# Changing a nanobody's side chains against a DUF6984 family protein

A tryptophan in a loop of the target, a DUF6984 family protein from Xanthomonas campestris, was the landmark of this site, and the starting nanobody met it with both backbone and side chains. All structures and binding outcomes described here were computed, with no experimental measurements behind them.

Target sequence: MNMRALYEFEKNLIDRVAESISGEAGVQLRLDARAASAVDCYSDYSKVSFIIDGYERPLYRGQRQFPAEIRAFDSDEEELTLNLYGDSNGRLFELEVIRWGGGQVISPRWDSLSIF

Starting nanobody: EVQLVESGGGLVQPGGSLRLSCAASGFTFSDGSMAWFRQAPGKEREGVSGIRLNSGITYYADSVKGRFTISSDNAKNTVYLQMNSLRPEDTAVYYCARNDPTQGISLNEQHMDYWGKGTLVTVSS

The predicted pose of the binder on its target:
Amino acid sequence: MNMRALYEFEKNLIDRVAESISGEAGVQLRLDARAASAVDCYSDYSKVSFIIDGYERPLYRGQRQFPAEIRAFDSDEEELTLNLYGDSNGRLFELEVIRWGGGQVISPRWDSLSIF
Amino acid sequence: EVQLVESGGGLVQPGGSLRLSCAASGFTFSDGSMAWFRQAPGKEREGVSGIRLNSGITYYADSVKGRFTISSDNAKNTVYLQMNSLRPEDTAVYYCARNDPTQGISLNEQHMDYWGKGTLVTVSS
């Protein structure tokens, strides 16, 4: 698998989500982002998996969405929903980008990102 | 073999309600996702709603939020779409689809591996 550093927009997105989470969970998410590498799961930007340096991820037992509603628009103005997930221990796990208009994710406009 | 069979479509007046069902066979509901898509005449197919089967987390396109509700009955291997406050622009063939959990979890159209044949919903006065 080809690991890469997180893009700045990924760091920004994760930081904004962590900001909305009170207590230890938000702190842990920020720490995870600092220690993480990313793997692009598909040729489009529809799924990114995270690997946290020094963390032995348990066998998969489901994933939990961090409590944030995230929206953006693709380069052709199609609606995107973004979901940031933790694993069963609440550790940074996956970013999913859903393109509601169908087809592959083209190129998200990161300046259109809204977090609720 | 995997099969998905939609039902519950029909003709309804604006403001009305319908409940669509997607009966699944050939696999056990586990960790994965199912979603509803729709295609209006002359338009591209678009996502409507999705559900993660093991957690019950639901997702909605903005155009249907507050009006449509997706749910699952995992014991019956069935996913539902309750559609309220229907509008003429909701007229479409509605499809359910499944993402194979062994291939990753996704609600994106291109990641669905099985599709139903669709059920027609017509909203007209």
């Amino acid at each position: 698998m080809n690991m890469r550093a997180l893009y700045e927009f990924e760091k920004n997105l994760i930081d904004r989500v962590a900001e909305s989470i009170s207590g230890e969970a938000g702190v842990q998410l920020r720490l995870d982002a600092r220690a993480a590498s990313a793997v692009d799961c598909y040729s489009d930007y529809s799924k990114v998996s995270f690997i946290i340096d020094g963390y032995e991820r348990p066998l998969y037992r489901g994933q939990r969405q961090f409590p944030a509603e995230i929206r953006a628009f693709d380069s052709d103005e199609e609606e995107l929903t973004l979901n940031l997930y933790g694993d069963s221990n609440g550790r940074l796990f996956e970013l999913e980008v859903i393109r509601w208009g169908g087809g592959q994710v083209i190129s998200p406009r990161w300046d259109s990102l809204s977090i609720f | 073999e995997v099969q998905l069979v939609e039902s519950g479509g029909g003709l309804v007046q604006p403001g009305g309600s319908l409940r669509l069902s997607c009966a699944a066979s050939g696999f056990t509901f586990s960790d994965g996702s199912m979603a509803w898509f729709r295609q209006a005449p002359g338009k591209e197919r678009e996502g409507v709603s999705g559900i993660r089967l093991n957690s019950g987390i639901t997702y909605y396109a903005d155009s249907v939020k507050g009006r449509f509700t997706i749910s699952s009955d995992n014991a019956k291997n069935t996913v539902y779409l309750q559609m309220n406050s229907l509008r003429p622009e909701d007229t479409a063939v509605y499809y359910c689809a499944r993402n194979d959990p062994t291939q990753g979890i996704s609600l994106n159209e291109q990641h669905m591996d099985y599709w139903g044949k669709g059920t027609l919903v017509t909203v007209s006065s």

Residues are numbered sequentially along each chain, without an antibody numbering scheme. At the start, the binder's Gly47, Tyr59 and Ala61 gathered around that tryptophan, target Trp100. Binder Arg52, Asp62 and Lys65 formed salt bridges with target Glu96, Arg71 and Glu69, respectively, while the binder's CDR3 loop reached target Tyr42, Lys47, Tyr60 and Ile98.

## Gln103Lys

I'd call Gln103Lys a heavy loser for predicted binding, compared with the starting design. The CDR3 glutamine had made a backbone hydrogen bond with target Tyr42. The lysine variant could not be placed reliably on the target, so its contacts offered no explanation. Glutamine stayed.

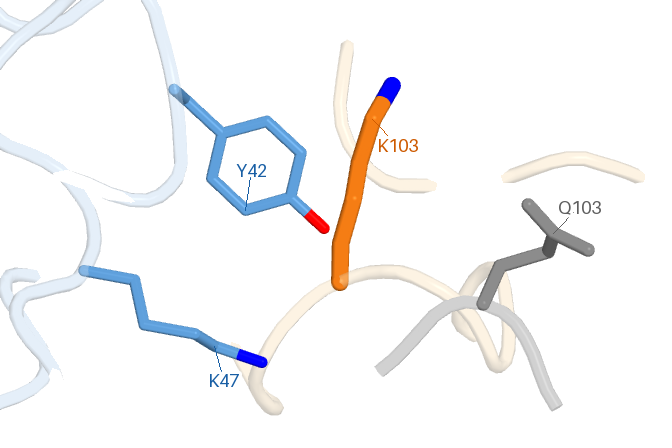
Gln103Lys laid onto the earlier design's pose, with the old side chain in gray, the new one in orange, and target Tyr42 and Lys47 in blue. In every panel, a dashed line is a polar contact in that particular model; the discussion ignores those that don't recur across predictions.

## Leu107Phe

After Leu107Phe, predicted affinity was far higher, and this variant became the best design so far. Both CDR3 residues made a backbone hydrogen bond with target Glu96 and rested against target Ile98, but the flat ring may have filled the space better.

Elsewhere, binder Arg52 left target Tyr85 and Glu96 for the backbone of target Gln63. Binder Tyr59 gained a hydrogen bond to target Gln65, and binder Glu46 settled against target Gly101.

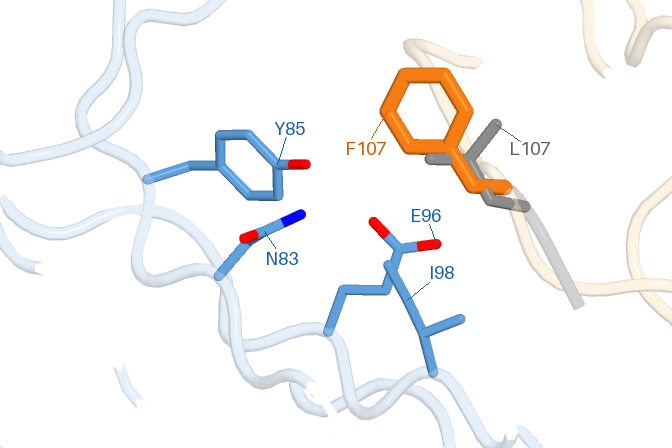
Leu107Phe with target Asn83, Tyr85, Glu96 and Ile98.

## Pro101Leu

Relative to the best design so far, Pro101Leu was predicted to bind far worse. The CDR3 proline had only grazed target Tyr60, whereas leucine lay against it, and binder Gln103 gained a backbone hydrogen bond with target Lys47. These gains did not explain the loss. Proline, which was kept, restricts the backbone and may have helped shape the loop.

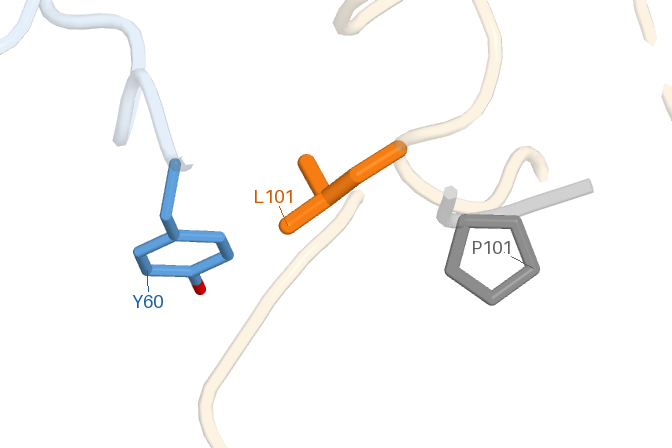
Pro101Leu beside target Tyr60.

## Gly104Asp

Gly104Asp was classed as strongly affinity-reducing in the predictions and was dropped. The CDR3 glycine had lightly brushed target Tyr60 and Gln63. Aspartate pressed against target Lys47 and formed a salt bridge with target Arg61. That pairing may not have repaid the cost of stripping water from a charged group.

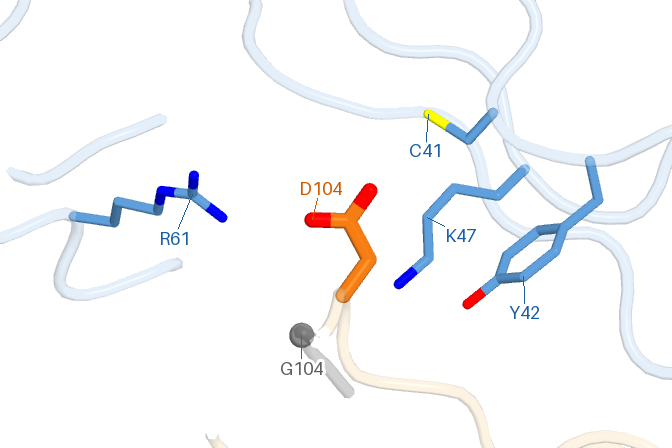
Gly104Asp, with the old binder laid onto the new pose, near target Cys41, Tyr42, Lys47 and Arg61.

## Ile105Gly

Carrying Ile105Gly, the binder was expected to bind worse than the best design so far. The CDR3 isoleucine had lain against target Gln63 and Tyr85, with a backbone hydrogen bond to the former. Glycine offered only a backbone bond with target Lys47.

Binder Arg52 returned to its original partners, and binder Ser106 lost its hydrogen bond to target Glu96. Removing the hydrophobic side chain probably left this patch poorly filled, and isoleucine was retained.

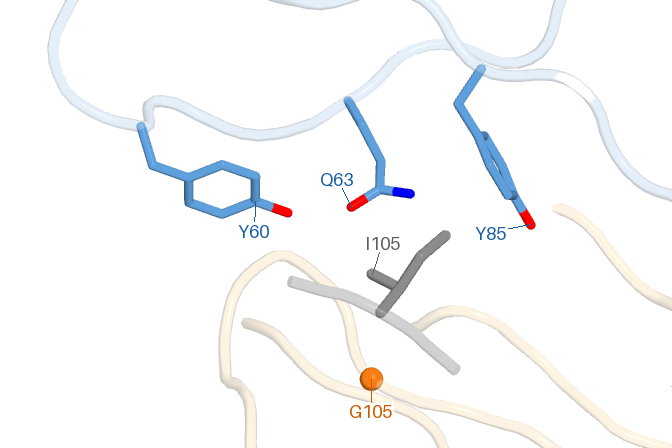
Ile105Gly with target Tyr60, Gln63 and Tyr85.

## His111Tyr

In the His111Tyr variant, modelled binding was greatly diminished. The CDR3 histidine had nestled among target Tyr42, Ser46 and Lys47, hydrogen-bonding to the serine. Tyrosine still touched target Tyr42 but bonded to target Asp44 instead. The binder shifted, losing the contacts that had arrived with Leu107Phe, which suggested that the longer side chain did not fit the same space. Histidine stayed.

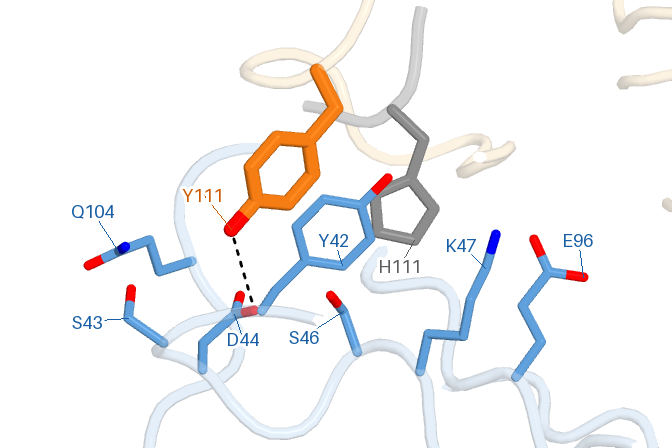
His111Tyr among target residues including Tyr42, Asp44, Ser46 and Lys47.

## Thr102Trp

I'd call Thr102Trp a loser by a wide margin for predicted binding. The CDR3 threonine had skimmed target Tyr60, while tryptophan found no lasting contact with the target. Binder Lys65 gained a salt bridge with target Glu69, so the contacts left the decline unexplained. The change was discarded.

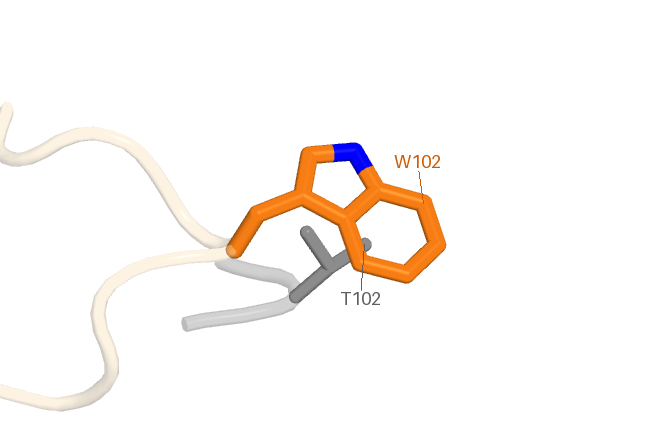
Thr102Trp, with no target residue near enough to be drawn.

## Pro101Trp

After Pro101Trp, computed affinity was far lower. In place of proline's faint contact with target Tyr60, there was no dependable bound arrangement to inspect. Since leucine had also fared badly here, CDR3 plausibly needed proline's rigidity or its compactness, and proline remained.

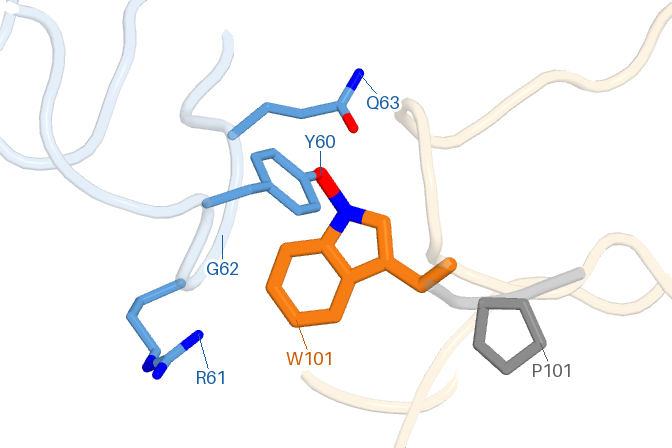
Pro101Trp with target Tyr60, Arg61, Gly62 and Gln63.

## Glu109Thr

Against the best design so far, Glu109Thr was predicted to bind much more weakly and was set aside. The CDR3 glutamate had just reached target Gly102 and Gly103, and threonine grazed only the latter. Binder Tyr59 lost its hydrogen bond and packing with target Gln65, although binder Gln103 gained a backbone bond with target Lys47. The harm may therefore have been indirect, perhaps through the branched threonine altering the loop.

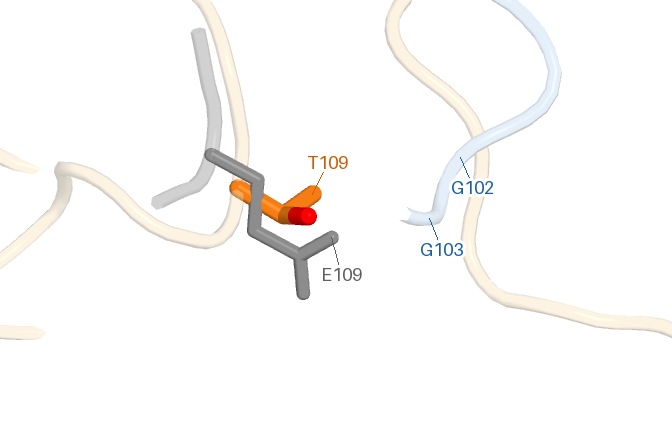
Glu109Thr near target Gly102 and Gly103.

## Phe107Arg

The predictions classed Phe107Arg as strongly affinity-reducing, so phenylalanine stayed. Arginine still leaned on target Ile98 but lost the backbone hydrogen bond with target Glu96. The binder moved, separating its Tyr59 from target Gln65 and breaking the backbone bond between its Ile105 and target Gln63. A flexible, charged chain seemed a poor substitute for a ring beside a hydrophobic residue.

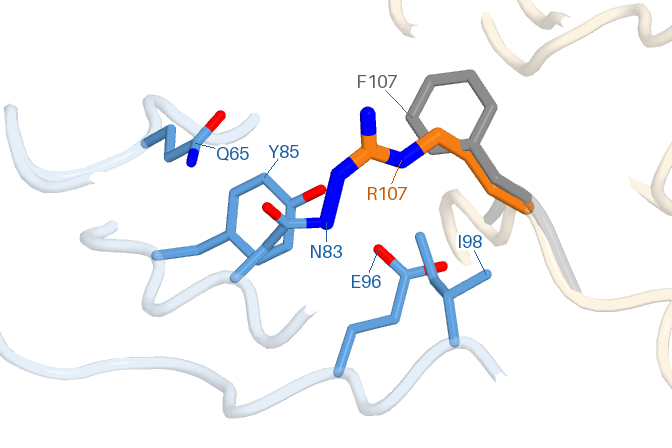
Phe107Arg with target Gln65, Asn83, Tyr85, Glu96 and Ile98.

## Ile105Trp

With Ile105Trp, the binder was modelled as binding far worse than the best design so far. Tryptophan covered target Gly62 as well as Gln63 and Tyr85, but isoleucine's backbone hydrogen bond with target Gln63 disappeared, as did binder Arg52's bond to that residue. The bulky ring may have pushed these polar partners out of alignment. Isoleucine was kept.

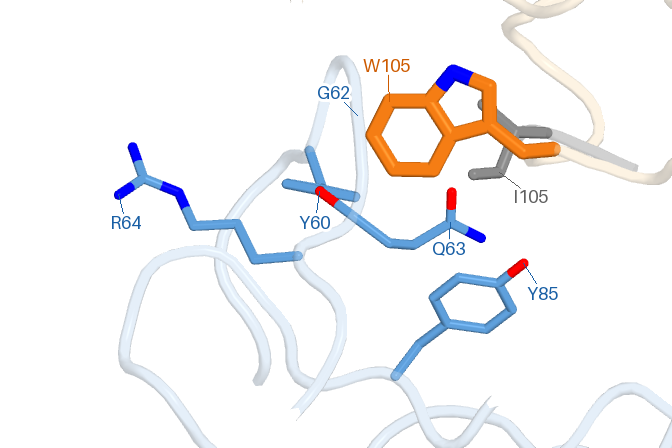
Ile105Trp with target Tyr60, Gly62, Gln63, Arg64 and Tyr85.

## Phe107Trp

For Phe107Trp, predicted binding was sharply diminished, and the change was dropped. Tryptophan preserved the contacts with target Glu96 and Ile98 and added a hydrogen bond to target Tyr85, while binder Tyr59 no longer rested on target Gln65. These differences hardly explained so large a loss. Taken with leucine and arginine, the result suggested a preference for a nonpolar group of phenylalanine's size.

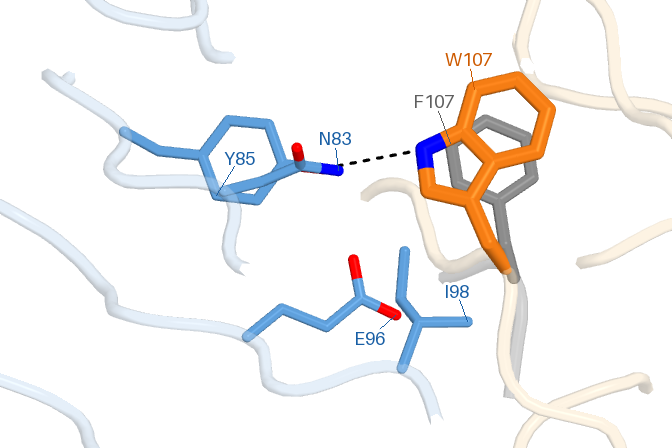
Phe107Trp with target Asn83, Tyr85, Glu96 and Ile98.

## Gly104Ser

I'd call Gly104Ser a winner for predicted binding, and it joined Leu107Phe in the best design so far. Where glycine had merely brushed target Tyr60 and Gln63, serine hydrogen-bonded to target Lys47 and sat against target Phe93. A small, neutral hydroxyl could plausibly engage the lysine without the burial cost of aspartate's charge.

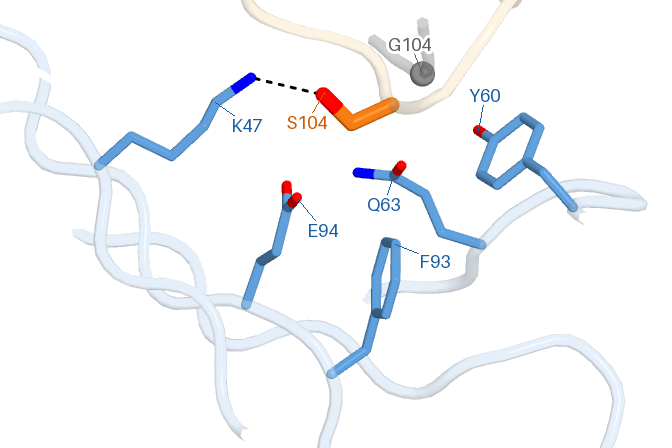
Gly104Ser with target Lys47, Tyr60, Gln63, Phe93 and Glu94.

## Arg52Asn

After Arg52Asn, predicted affinity was higher, and the change was carried forward. This CDR2 position kept its hydrogen bond to the backbone of target Gln63 but no longer lay against that residue. Binder Ser104 gained a hydrogen bond to target Glu94, and binder Ile105 a backbone bond with target Lys47.

In exchange, binder Gln110 lost its bond to target Ser46, and binder His111 its packing against target Ser46 and Lys47. The shorter, neutral asparagine may have given CDR3 room to settle.

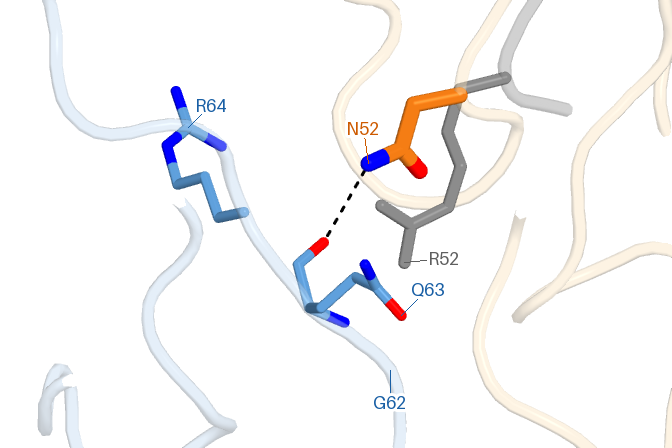
Arg52Asn with target Gly62, Gln63 and Arg64.

## Ser104Gly

Relative to the best design so far, Ser104Gly was expected to bind about equally well. The reversal gave up hydrogen bonds to target Lys47 and Glu94 and left only glancing contact with target Tyr60 and Gln63. Binder His111 regained its packing against target Ser46 and Lys47, possibly compensating. Serine stayed, although its advantage seemed to depend on which residue occupied binder position 52.

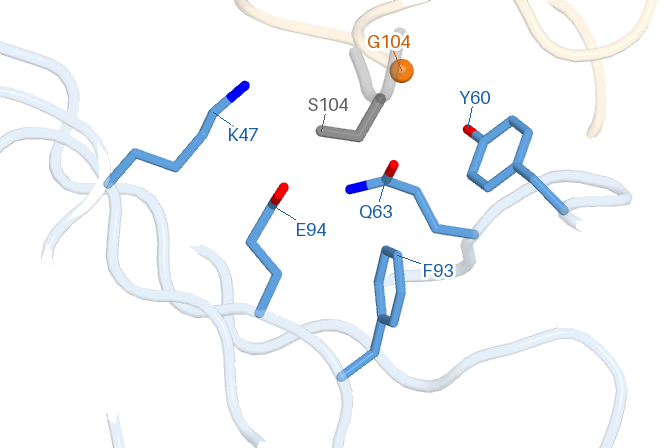
Ser104Gly with target Lys47, Tyr60, Gln63, Phe93 and Glu94.

## Ile57Leu

Ile57Leu was classed as roughly affinity-neutral in the predictions. Both side chains at this CDR2 position only skirted target Arg64 and Gln65. Exchanging similar hydrophobic residues at the rim of the interface apparently mattered little, and isoleucine remained.

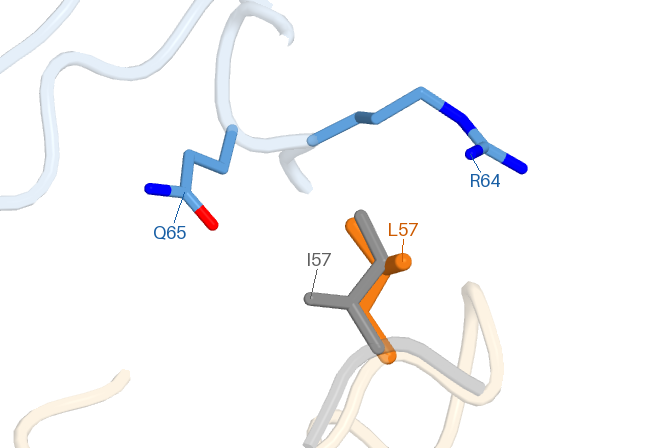
Ile57Leu near target Arg64 and Gln65.

## Ile105Asp

Carrying Ile105Asp, the binder was predicted to bind far worse than the best design so far. Aspartate kept the backbone bonds with target Lys47 and Gln63 but lost contact with target Tyr85. Binder Asn52 lost its bond to target Gln63, and binder Ser104 came away from target Phe93.

New bonds between binder Asn108 and target Glu96 did not rescue the variant. A charge was probably costly where a hydrophobic group had covered an aromatic ring, and isoleucine stayed.

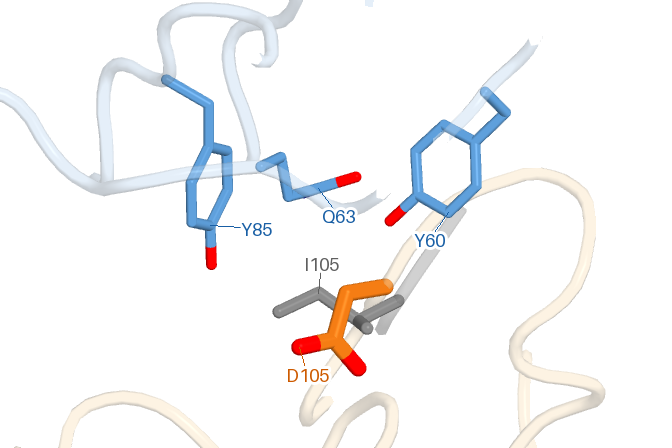
Ile105Asp with target Tyr60, Gln63 and Tyr85.

## Ser106Arg

In the Ser106Arg variant, computed binding was essentially preserved. The CDR3 serine had hydrogen-bonded to target Glu96. Arginine bonded to target Tyr42 instead and lay along target Lys47, bringing positive charges together, while binder Ser104 lost its bond to that lysine. Gains and losses may have cancelled, and the change was not adopted.

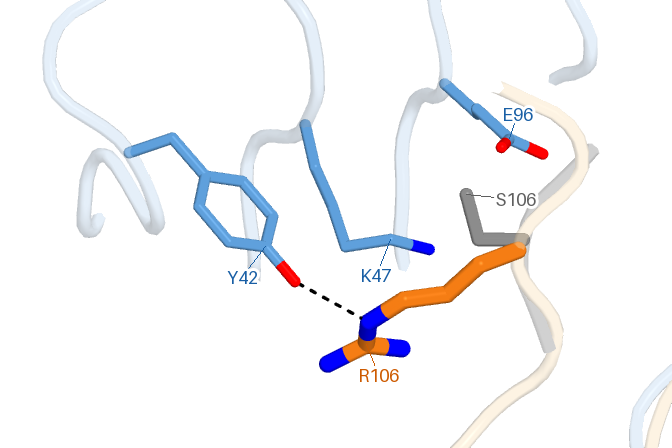
Ser106Arg with target Tyr42, Lys47 and Glu96.

## The resulting design

The best design overall combined Arg52Asn, Gly104Ser and Leu107Phe. It was predicted to bind far better than the starting nanobody, and its interface was modelled with confidence.

Final nanobody: EVQLVESGGGLVQPGGSLRLSCAASGFTFSDGSMAWFRQAPGKEREGVSGINLNSGITYYADSVKGRFTISSDNAKNTVYLQMNSLRPEDTAVYYCARNDPTQSISFNEQHMDYWGKGTLVTVSS

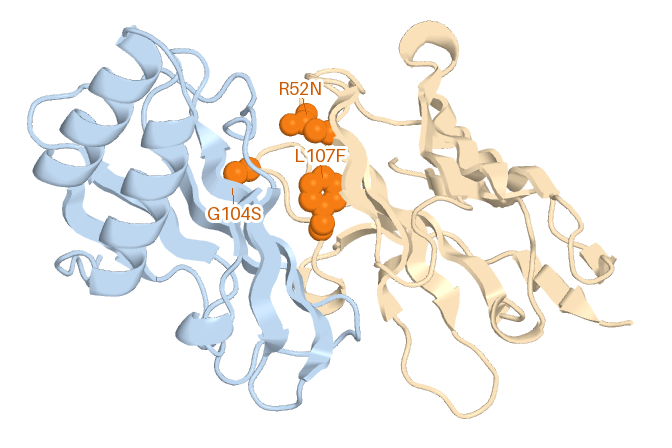
The whole final complex, with the target in pale blue, the binder in pale orange, and the side chains changed by Arg52Asn, Gly104Ser and Leu107Phe as orange spheres.

## What this target wanted from a binder

The predictions favored closely sized hydrophobic side chains in the binder's CDR3: phenylalanine at 107 against target Ile98, and isoleucine at 105 against target Gln63 and Tyr85, each backed by backbone hydrogen bonding. The smaller, larger and charged alternatives all fared worse at both positions.

Among polar binder residues, they favored asparagine at 52 facing the backbone of target Gln63, and histidine over tyrosine at 111 beside target Tyr42 and Ser46. Binder position 104 did best when small and uncharged, with serine and glycine about equal once Asn52 was present. Binder positions 57 and 106 tolerated the substitutions tried.

The binder's Gly47, Tyr59 and Ala61 still held target Trp100 in the final model, and its Asp62 and Lys65 paired with target Arg71 and Glu69. These positions were never varied, so their importance was inferred from structure alone.

The predictions argued against replacing binder Pro101 with larger residues, Thr102 with tryptophan or Glu109 with threonine, even though these residues scarcely met the target. They also argued against adding bulk or charge merely to gain a contact, since a new salt bridge or hydrogen bond repeatedly came with weaker predicted binding.